Scientist: The target is acyl-CoA thioesterase from Brevibacillus, with the sequence MPFSPFEIRVQPEEIHDGHVNNVQYMAFLEQARQPWYHYFSRLGFRSFVARLQAEYKKEAFLGDVLLIHSSIERVGNTSFVLRQLIRNQRDELVLQAEVTFVAICARTGEKIRVPDELRQQA

The starting minibinder is SIEQDAKDLIQYMFELARSRGIPLDQIKVEIISSFREPDGKEKLVLQVKVTLGDGIYHIELVQQ

Folding the sequences together gives this model.
Amino acid sequence: MPFSPFEIRVQPEEIHDGHVNNVQYMAFLEQARQPWYHYFSRLGFRSFVARLQAEYKKEAFLGDVLLIHSSIERVGNTSFVLRQLIRNQRDELVLQAEVTFVAICARTGEKIRVPDELRQQA
Amino acid sequence: SIEQDAKDLIQYMFELARSRGIPLDQIKVEIISSFREPDGKEKLVLQVKVTLGDGIYHIELVQQ
């Protein structure tokens, strides 16, 4: 894993009707991707999210500590998949997601081959 | 924005799931992004699929 798990301590503003709001999970996943976006930029490419799939497993509550593990699952020619898993402080799976990216040239916006550096992490 | 519309839709679907007593672990969300040119003008399209138990809902959102 090229990065430490992303940690979120659930705050009161993230709670709706006694549990974490579903929209908040999407925000958590996006926050956990920010180091990855920075990393992609350092490798010289940008990315476009072509597909996001999320499967909800368990509720999270105020005061839970969520760890988001993000890793490269698969790499195609111009596309790759980042898998994101959210686990609580008891190591229980809360949510799993796959995010499919298309690699694009920062200057031209054209699809490009996924860099070899990223392929090494699959 | 189309992104906010998608978030609002997903929120609505979760409220619907809760009202129907559908447990969280029977909910799956999929969003597919694409571009179309219906009038020669490129527009972002989001295909949102939400599974609520045995029900499957497909909603297409088009950037204005």

Colleague: All structures and binding outcomes here are computed predictions, not experimental measurements.

Scientist: The first step changes the binder's leucine 24 to isoleucine. What happens?

Colleague: Leu24 sits in a loop against the target's Tyr56, Lys58 and Glu59. The edit is predicted to boost binding, so this variant becomes the parent, the design that further edits build on. Ile24 has the same neighbours, so the contacts alone don't explain the gain.

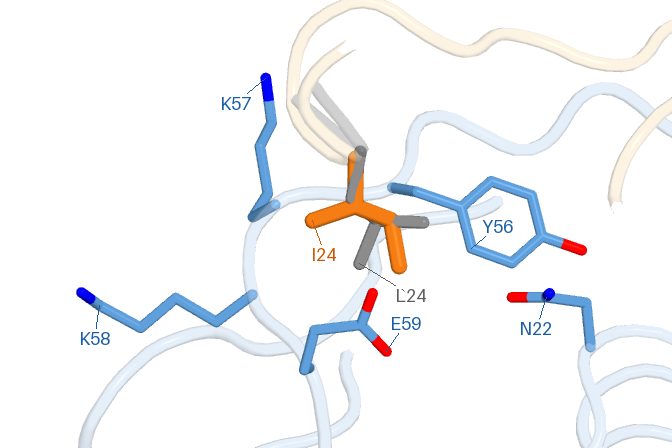
Leucine 24 to isoleucine, with the old side chain gray, the new one orange, and target residues including Tyr56, Lys58 and Glu59 blue. Dashes in these pictures mark polar contacts in a single prediction; the text counts only contacts that most of the models share.

Scientist: What about valine 29 to tryptophan?

Colleague: Val29, in the binder's first strand, touches the target's Met26 and Tyr56 and forms a backbone hydrogen bond with its Ala54. Predicted binding diminishes sharply, and the parent stays. Trp29 keeps those contacts, adds packing against target Leu52 and Ala54, and hydrogen-bonds to Tyr56. But the binder shifts, its Ile10 leaving target Val23 and its Ser33 no longer resting on target Ala50. The large ring probably fits only by displacing the binder.

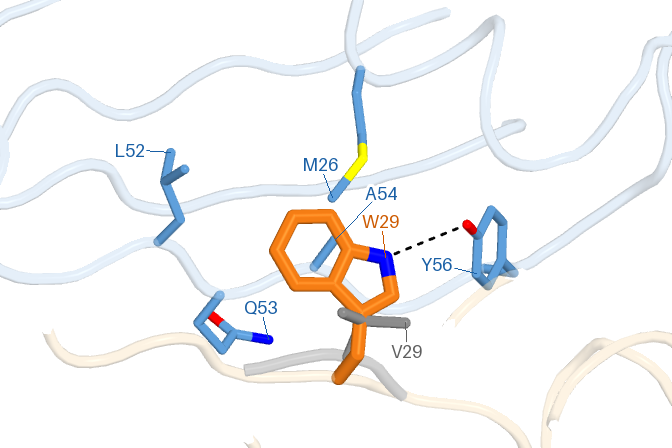
Valine 29 to tryptophan, with target Met26, Leu52, Ala54 and Tyr56.

Scientist: And isoleucine 10 to leucine?

Colleague: Ile10, in the first helix, rests on the target's Val23. Leucine is predicted to boost binding and is carried forward. It only grazes Val23, but binder Gln11 gains a hydrogen bond to target Asn21, while binder Phe14 and Ile27 gain packing against target Val23 and Tyr56, respectively. Leucine may let the surrounding residues settle more closely.

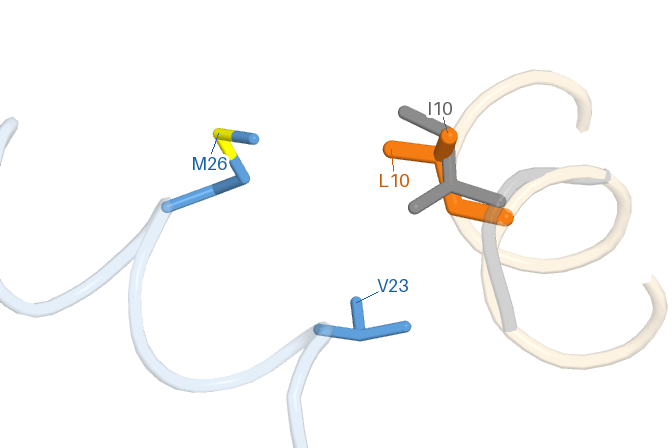
Isoleucine 10 to leucine, with target Val23 and Met26.

Scientist: How does isoleucine 27 to valine fare?

Colleague: Ile27, in the first strand, lies against the target's Tyr56, and their backbones hydrogen-bond. Predicted binding is essentially unchanged, so the parent keeps isoleucine. Valine preserves both interactions, suggesting that the extra methyl group matters little.

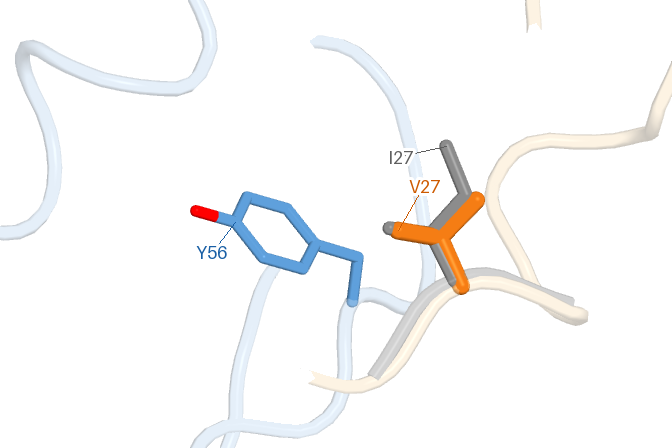
Isoleucine 27 to valine, beside target Tyr56.

Scientist: What about glutamine 11 to valine together with isoleucine 32 to tryptophan?

Colleague: Gln11, on the helix, hydrogen-bonds to the target's Asn21 and touches its Val23. Ile32, on the strand, just brushes target Ala50 and Arg51. The pair is predicted to diminish binding greatly and is dropped. The variant cannot be placed reliably on the target. Losing the hydrogen bond or adding a bulky ring could be responsible, but this step cannot separate them.

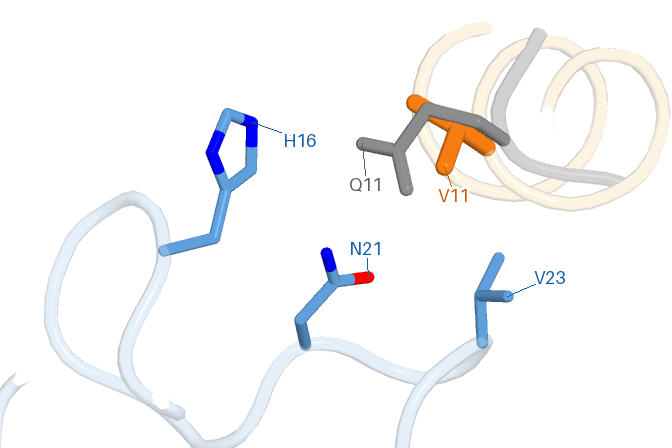
Glutamine 11 to valine, overlaid on the parent's pose, with target His16, Asn21 and Val23.

Scientist: What does lysine 7 to tryptophan do?

Colleague: Lys7, in the first helix, leans on the target's Val23. Modelled binding stays about level, and lysine remains. Trp7 reaches target Met26 as well as Val23, so additional hydrophobic contact does not necessarily bring an advantage.

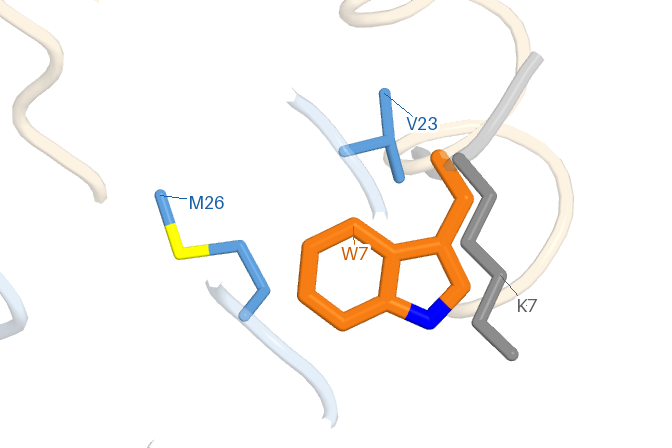
Lysine 7 to tryptophan, with target Val23 and Met26.

Scientist: And phenylalanine 14 to methionine?

Colleague: Phe14 extends from the same helix onto the target's Asn22, Val23 and Tyr56. The edit is predicted to diminish binding, so it is set aside. Met14 still meets Asn22 and Tyr56 but loses Val23. A flexible chain probably covers this patch less well than a broad, nonpolar ring.

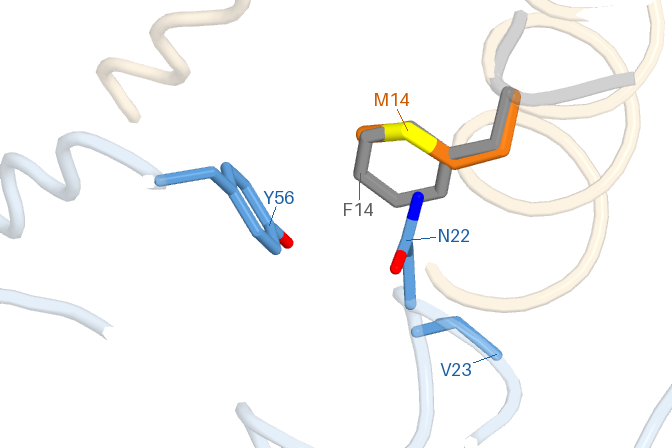
Phenylalanine 14 to methionine, with target Asn22, Val23 and Tyr56.

Scientist: The next step combines glutamate 30 to aspartate with proline 38 to isoleucine. What follows?

Colleague: Both lie in the first strand. Glu30 rests against the target's Arg51 and forms a salt bridge with it, while Pro38 has no lasting contact with the target. Together the edits are predicted to boost binding, and both enter the parent. Asp30 keeps the salt bridge and now packs against target Gln53, while Ile38 stays off the interface. The shorter acid may fit better, or replacing proline may steady the strand, but neither edit can be credited alone.

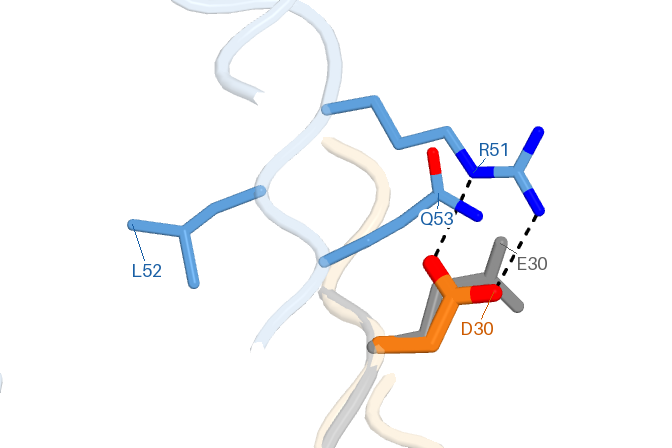
Glutamate 30 to aspartate, with target Arg51, Leu52 and Gln53.

Scientist: What about aspartate 30 to proline?

Colleague: Asp30 has those contacts with target Arg51 and Gln53. Proline diminishes predicted binding severely, and the parent stands. No dependable bound arrangement emerges. Proline removes the charge, lacks a backbone amide hydrogen and constrains the chain, so it probably disturbs the strand's pairing with the target as well as the salt bridge.

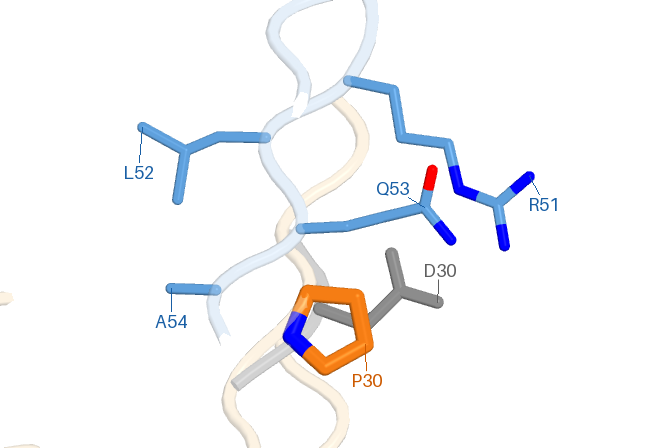
Aspartate 30 to proline, overlaid on the parent's pose, with target Arg51 through Ala54.

Scientist: Suppose isoleucine 27 to valine comes with lysine 41 to glutamate?

Colleague: Ile27 has its backbone bond and packing with target Tyr56. Lys41, in the second strand, makes no persistent target contact. The prediction is for much the same binding, and neither edit is kept. Val27 again preserves both interactions, and Glu41 does not engage the target, which may be why the charge reversal is tolerated.

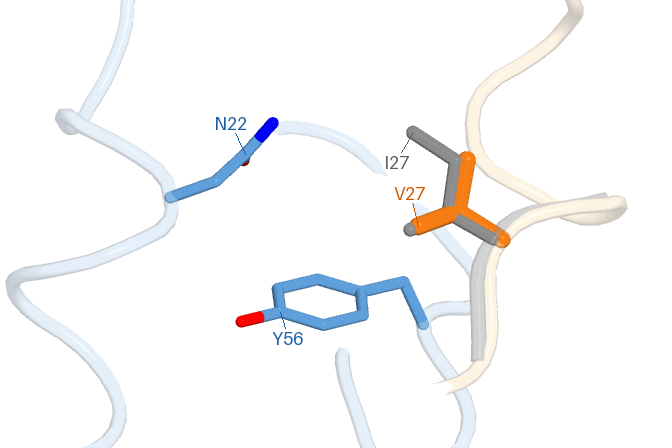
Isoleucine 27 to valine, with target Asn22 and Tyr56.

Scientist: And phenylalanine 14 to histidine with aspartate 30 to threonine?

Colleague: Phe14 covers the target's Asn22, Val23 and Tyr56, while Asp30 engages its Arg51 and Gln53. This combination is predicted to diminish binding and is left behind. His14 touches Asn22 and Tyr56 and hydrogen-bonds to Asn22, but loses Val23. Thr30 lies against Arg51 without a salt bridge. Elsewhere, binder Leu10 gains packing on target Met26, and binder Lys28 meets target Gln53 and forms a salt bridge with Glu55. These gains apparently fail to offset the losses, though either edit could carry the cost.

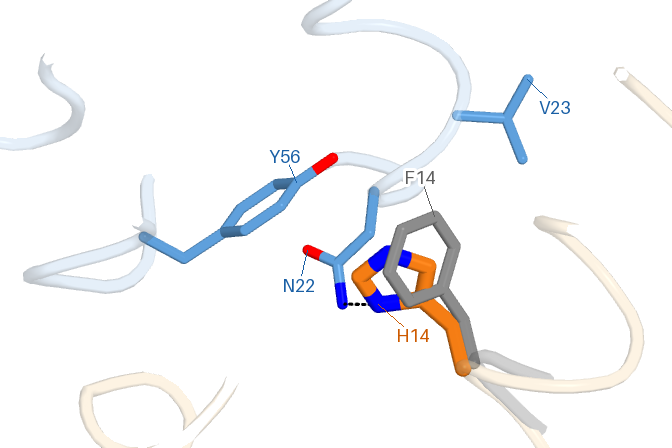
Phenylalanine 14 to histidine, with target Asn22, Val23 and Tyr56.

Scientist: How about isoleucine 31 to valine?

Colleague: Ile31, in the first strand, pairs with the target's Leu52 through a backbone hydrogen bond. Expected binding hardly moves, so the parent is retained. Val31 keeps the bond, which plausibly depends little on side-chain size.

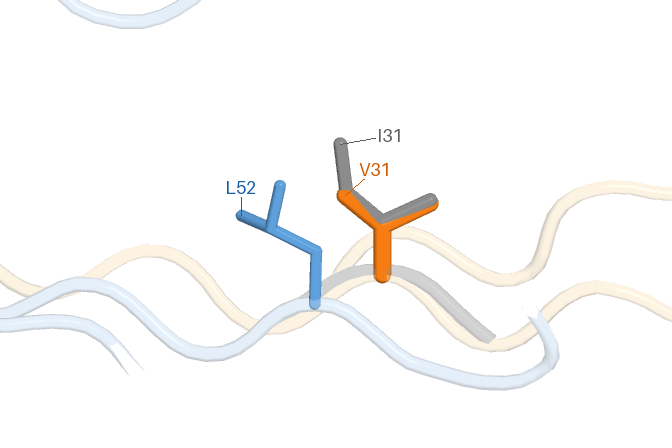
Isoleucine 31 to valine, beside target Leu52.

Scientist: What comes of leucine 10 to lysine?

Colleague: Leu10 only skims the target's Val23 and Met26 from the helix. Lysine is predicted to diminish binding, and leucine stays. Lys10 touches the same residues just as lightly, so the contacts offer no explanation. One possibility is that a charge is poorly suited to this nonpolar patch.

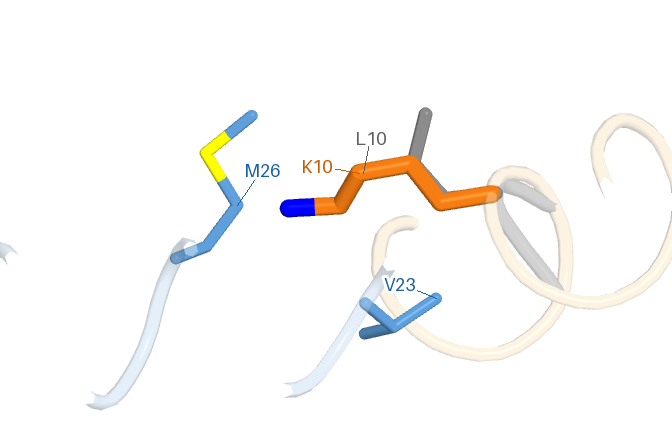
Leucine 10 to lysine, with target Val23 and Met26.

Scientist: What about isoleucine 24 to valine plus aspartate 25 to serine?

Colleague: In the binder's loop, Ile24 touches the target's Tyr56, Lys58 and Glu59, and Asp25 touches its Lys57. Binding is predicted to stay about the same, and neither edit is adopted. Both new residues keep those contacts. The salt bridge from binder Arg18 to target Glu59 disappears, with no evident net cost.

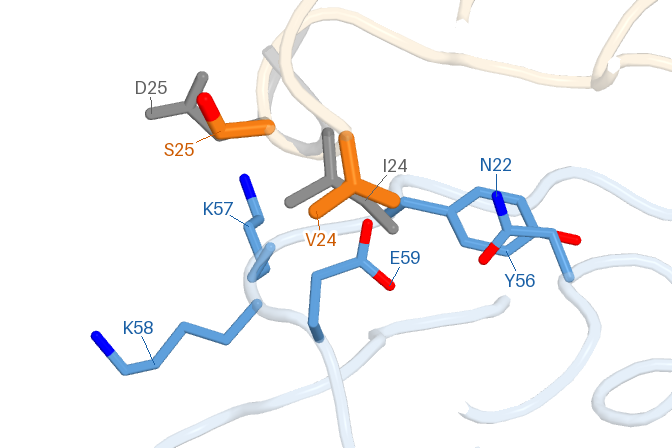
Isoleucine 24 to valine and aspartate 25 to serine, with target Tyr56 through Glu59.

Scientist: And aspartate 25 to serine alone?

Colleague: Asp25 lies against target Lys57. The edit leaves predicted binding roughly unchanged, so the parent holds. Ser25 keeps the contact, suggesting that a negative charge is unnecessary there.

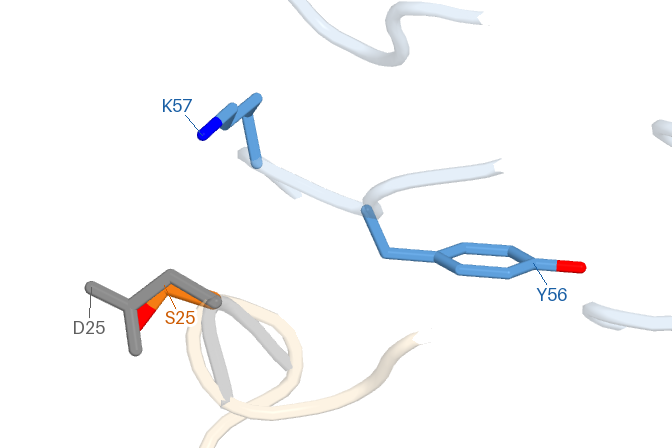
Aspartate 25 to serine, with target Tyr56 and Lys57.

Scientist: What does isoleucine 31 to leucine do?

Colleague: Ile31 makes its backbone bond to target Leu52. Modelled binding is again similar, and isoleucine is kept. Leu31 preserves that bond, although binder Ser33 loses its hydrogen bond to the backbone of target Val49. The strand pairing seems to tolerate different aliphatic side chains here.

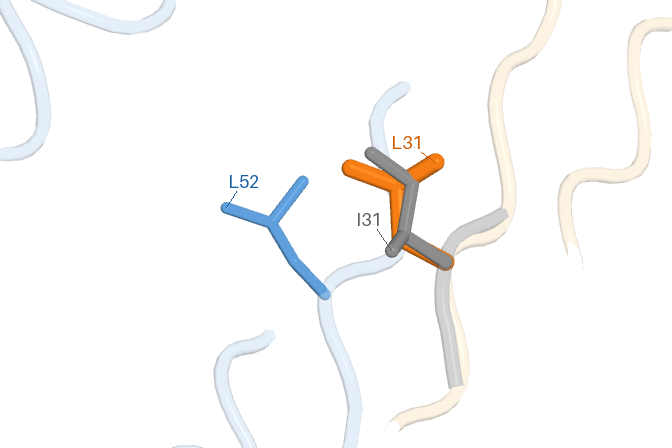
Isoleucine 31 to leucine, beside target Leu52.

Scientist: Which design comes out best overall?

Colleague: The one carrying isoleucine 10 to leucine, leucine 24 to isoleucine, glutamate 30 to aspartate and proline 38 to isoleucine. Together these are predicted to boost binding greatly over the start, and the interface is modelled with confidence. Its sequence is SIEQDAKDLLQYMFELARSRGIPIDQIKVDIISSFREIDGKEKLVLQVKVTLGDGIYHIELVQQ

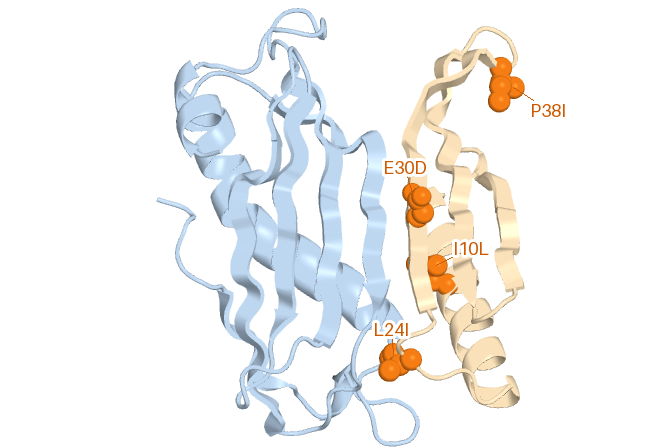
The whole final complex, with the target pale blue, the binder pale orange, and side chains that differ from the start as orange spheres.

Scientist: So what does this target want from a binder?

Colleague: The predictions favor a strand paired with the target's backbone, joining binder Ile27, Val29, Ile31 and Ser33 to target Tyr56, Ala54, Leu52 and Ala50, respectively. Positions 27 and 31 accept modest aliphatic changes, while 29 does far better with compact valine than with tryptophan. Position 30 appears suited to an acid facing target Arg51. Binder Phe35 also rests on target Phe48, though no step tests it.

On the binder's helix, they favor phenylalanine at 14, spanning target Asn22, Val23 and Tyr56, and leucine at 10, with Gln11 hydrogen-bonding to target Asn21. In the loop, a beta-branched hydrophobic residue seems to suit position 24, while 25 accepts serine as readily as aspartate.

They disfavor great bulk at 29, proline at 30, lysine at 10, methionine at 14, and the combinations of Val11 with Trp32 and His14 with Thr30. Preserving the strand pairing and the helix's fit appears to matter more than adding contacts.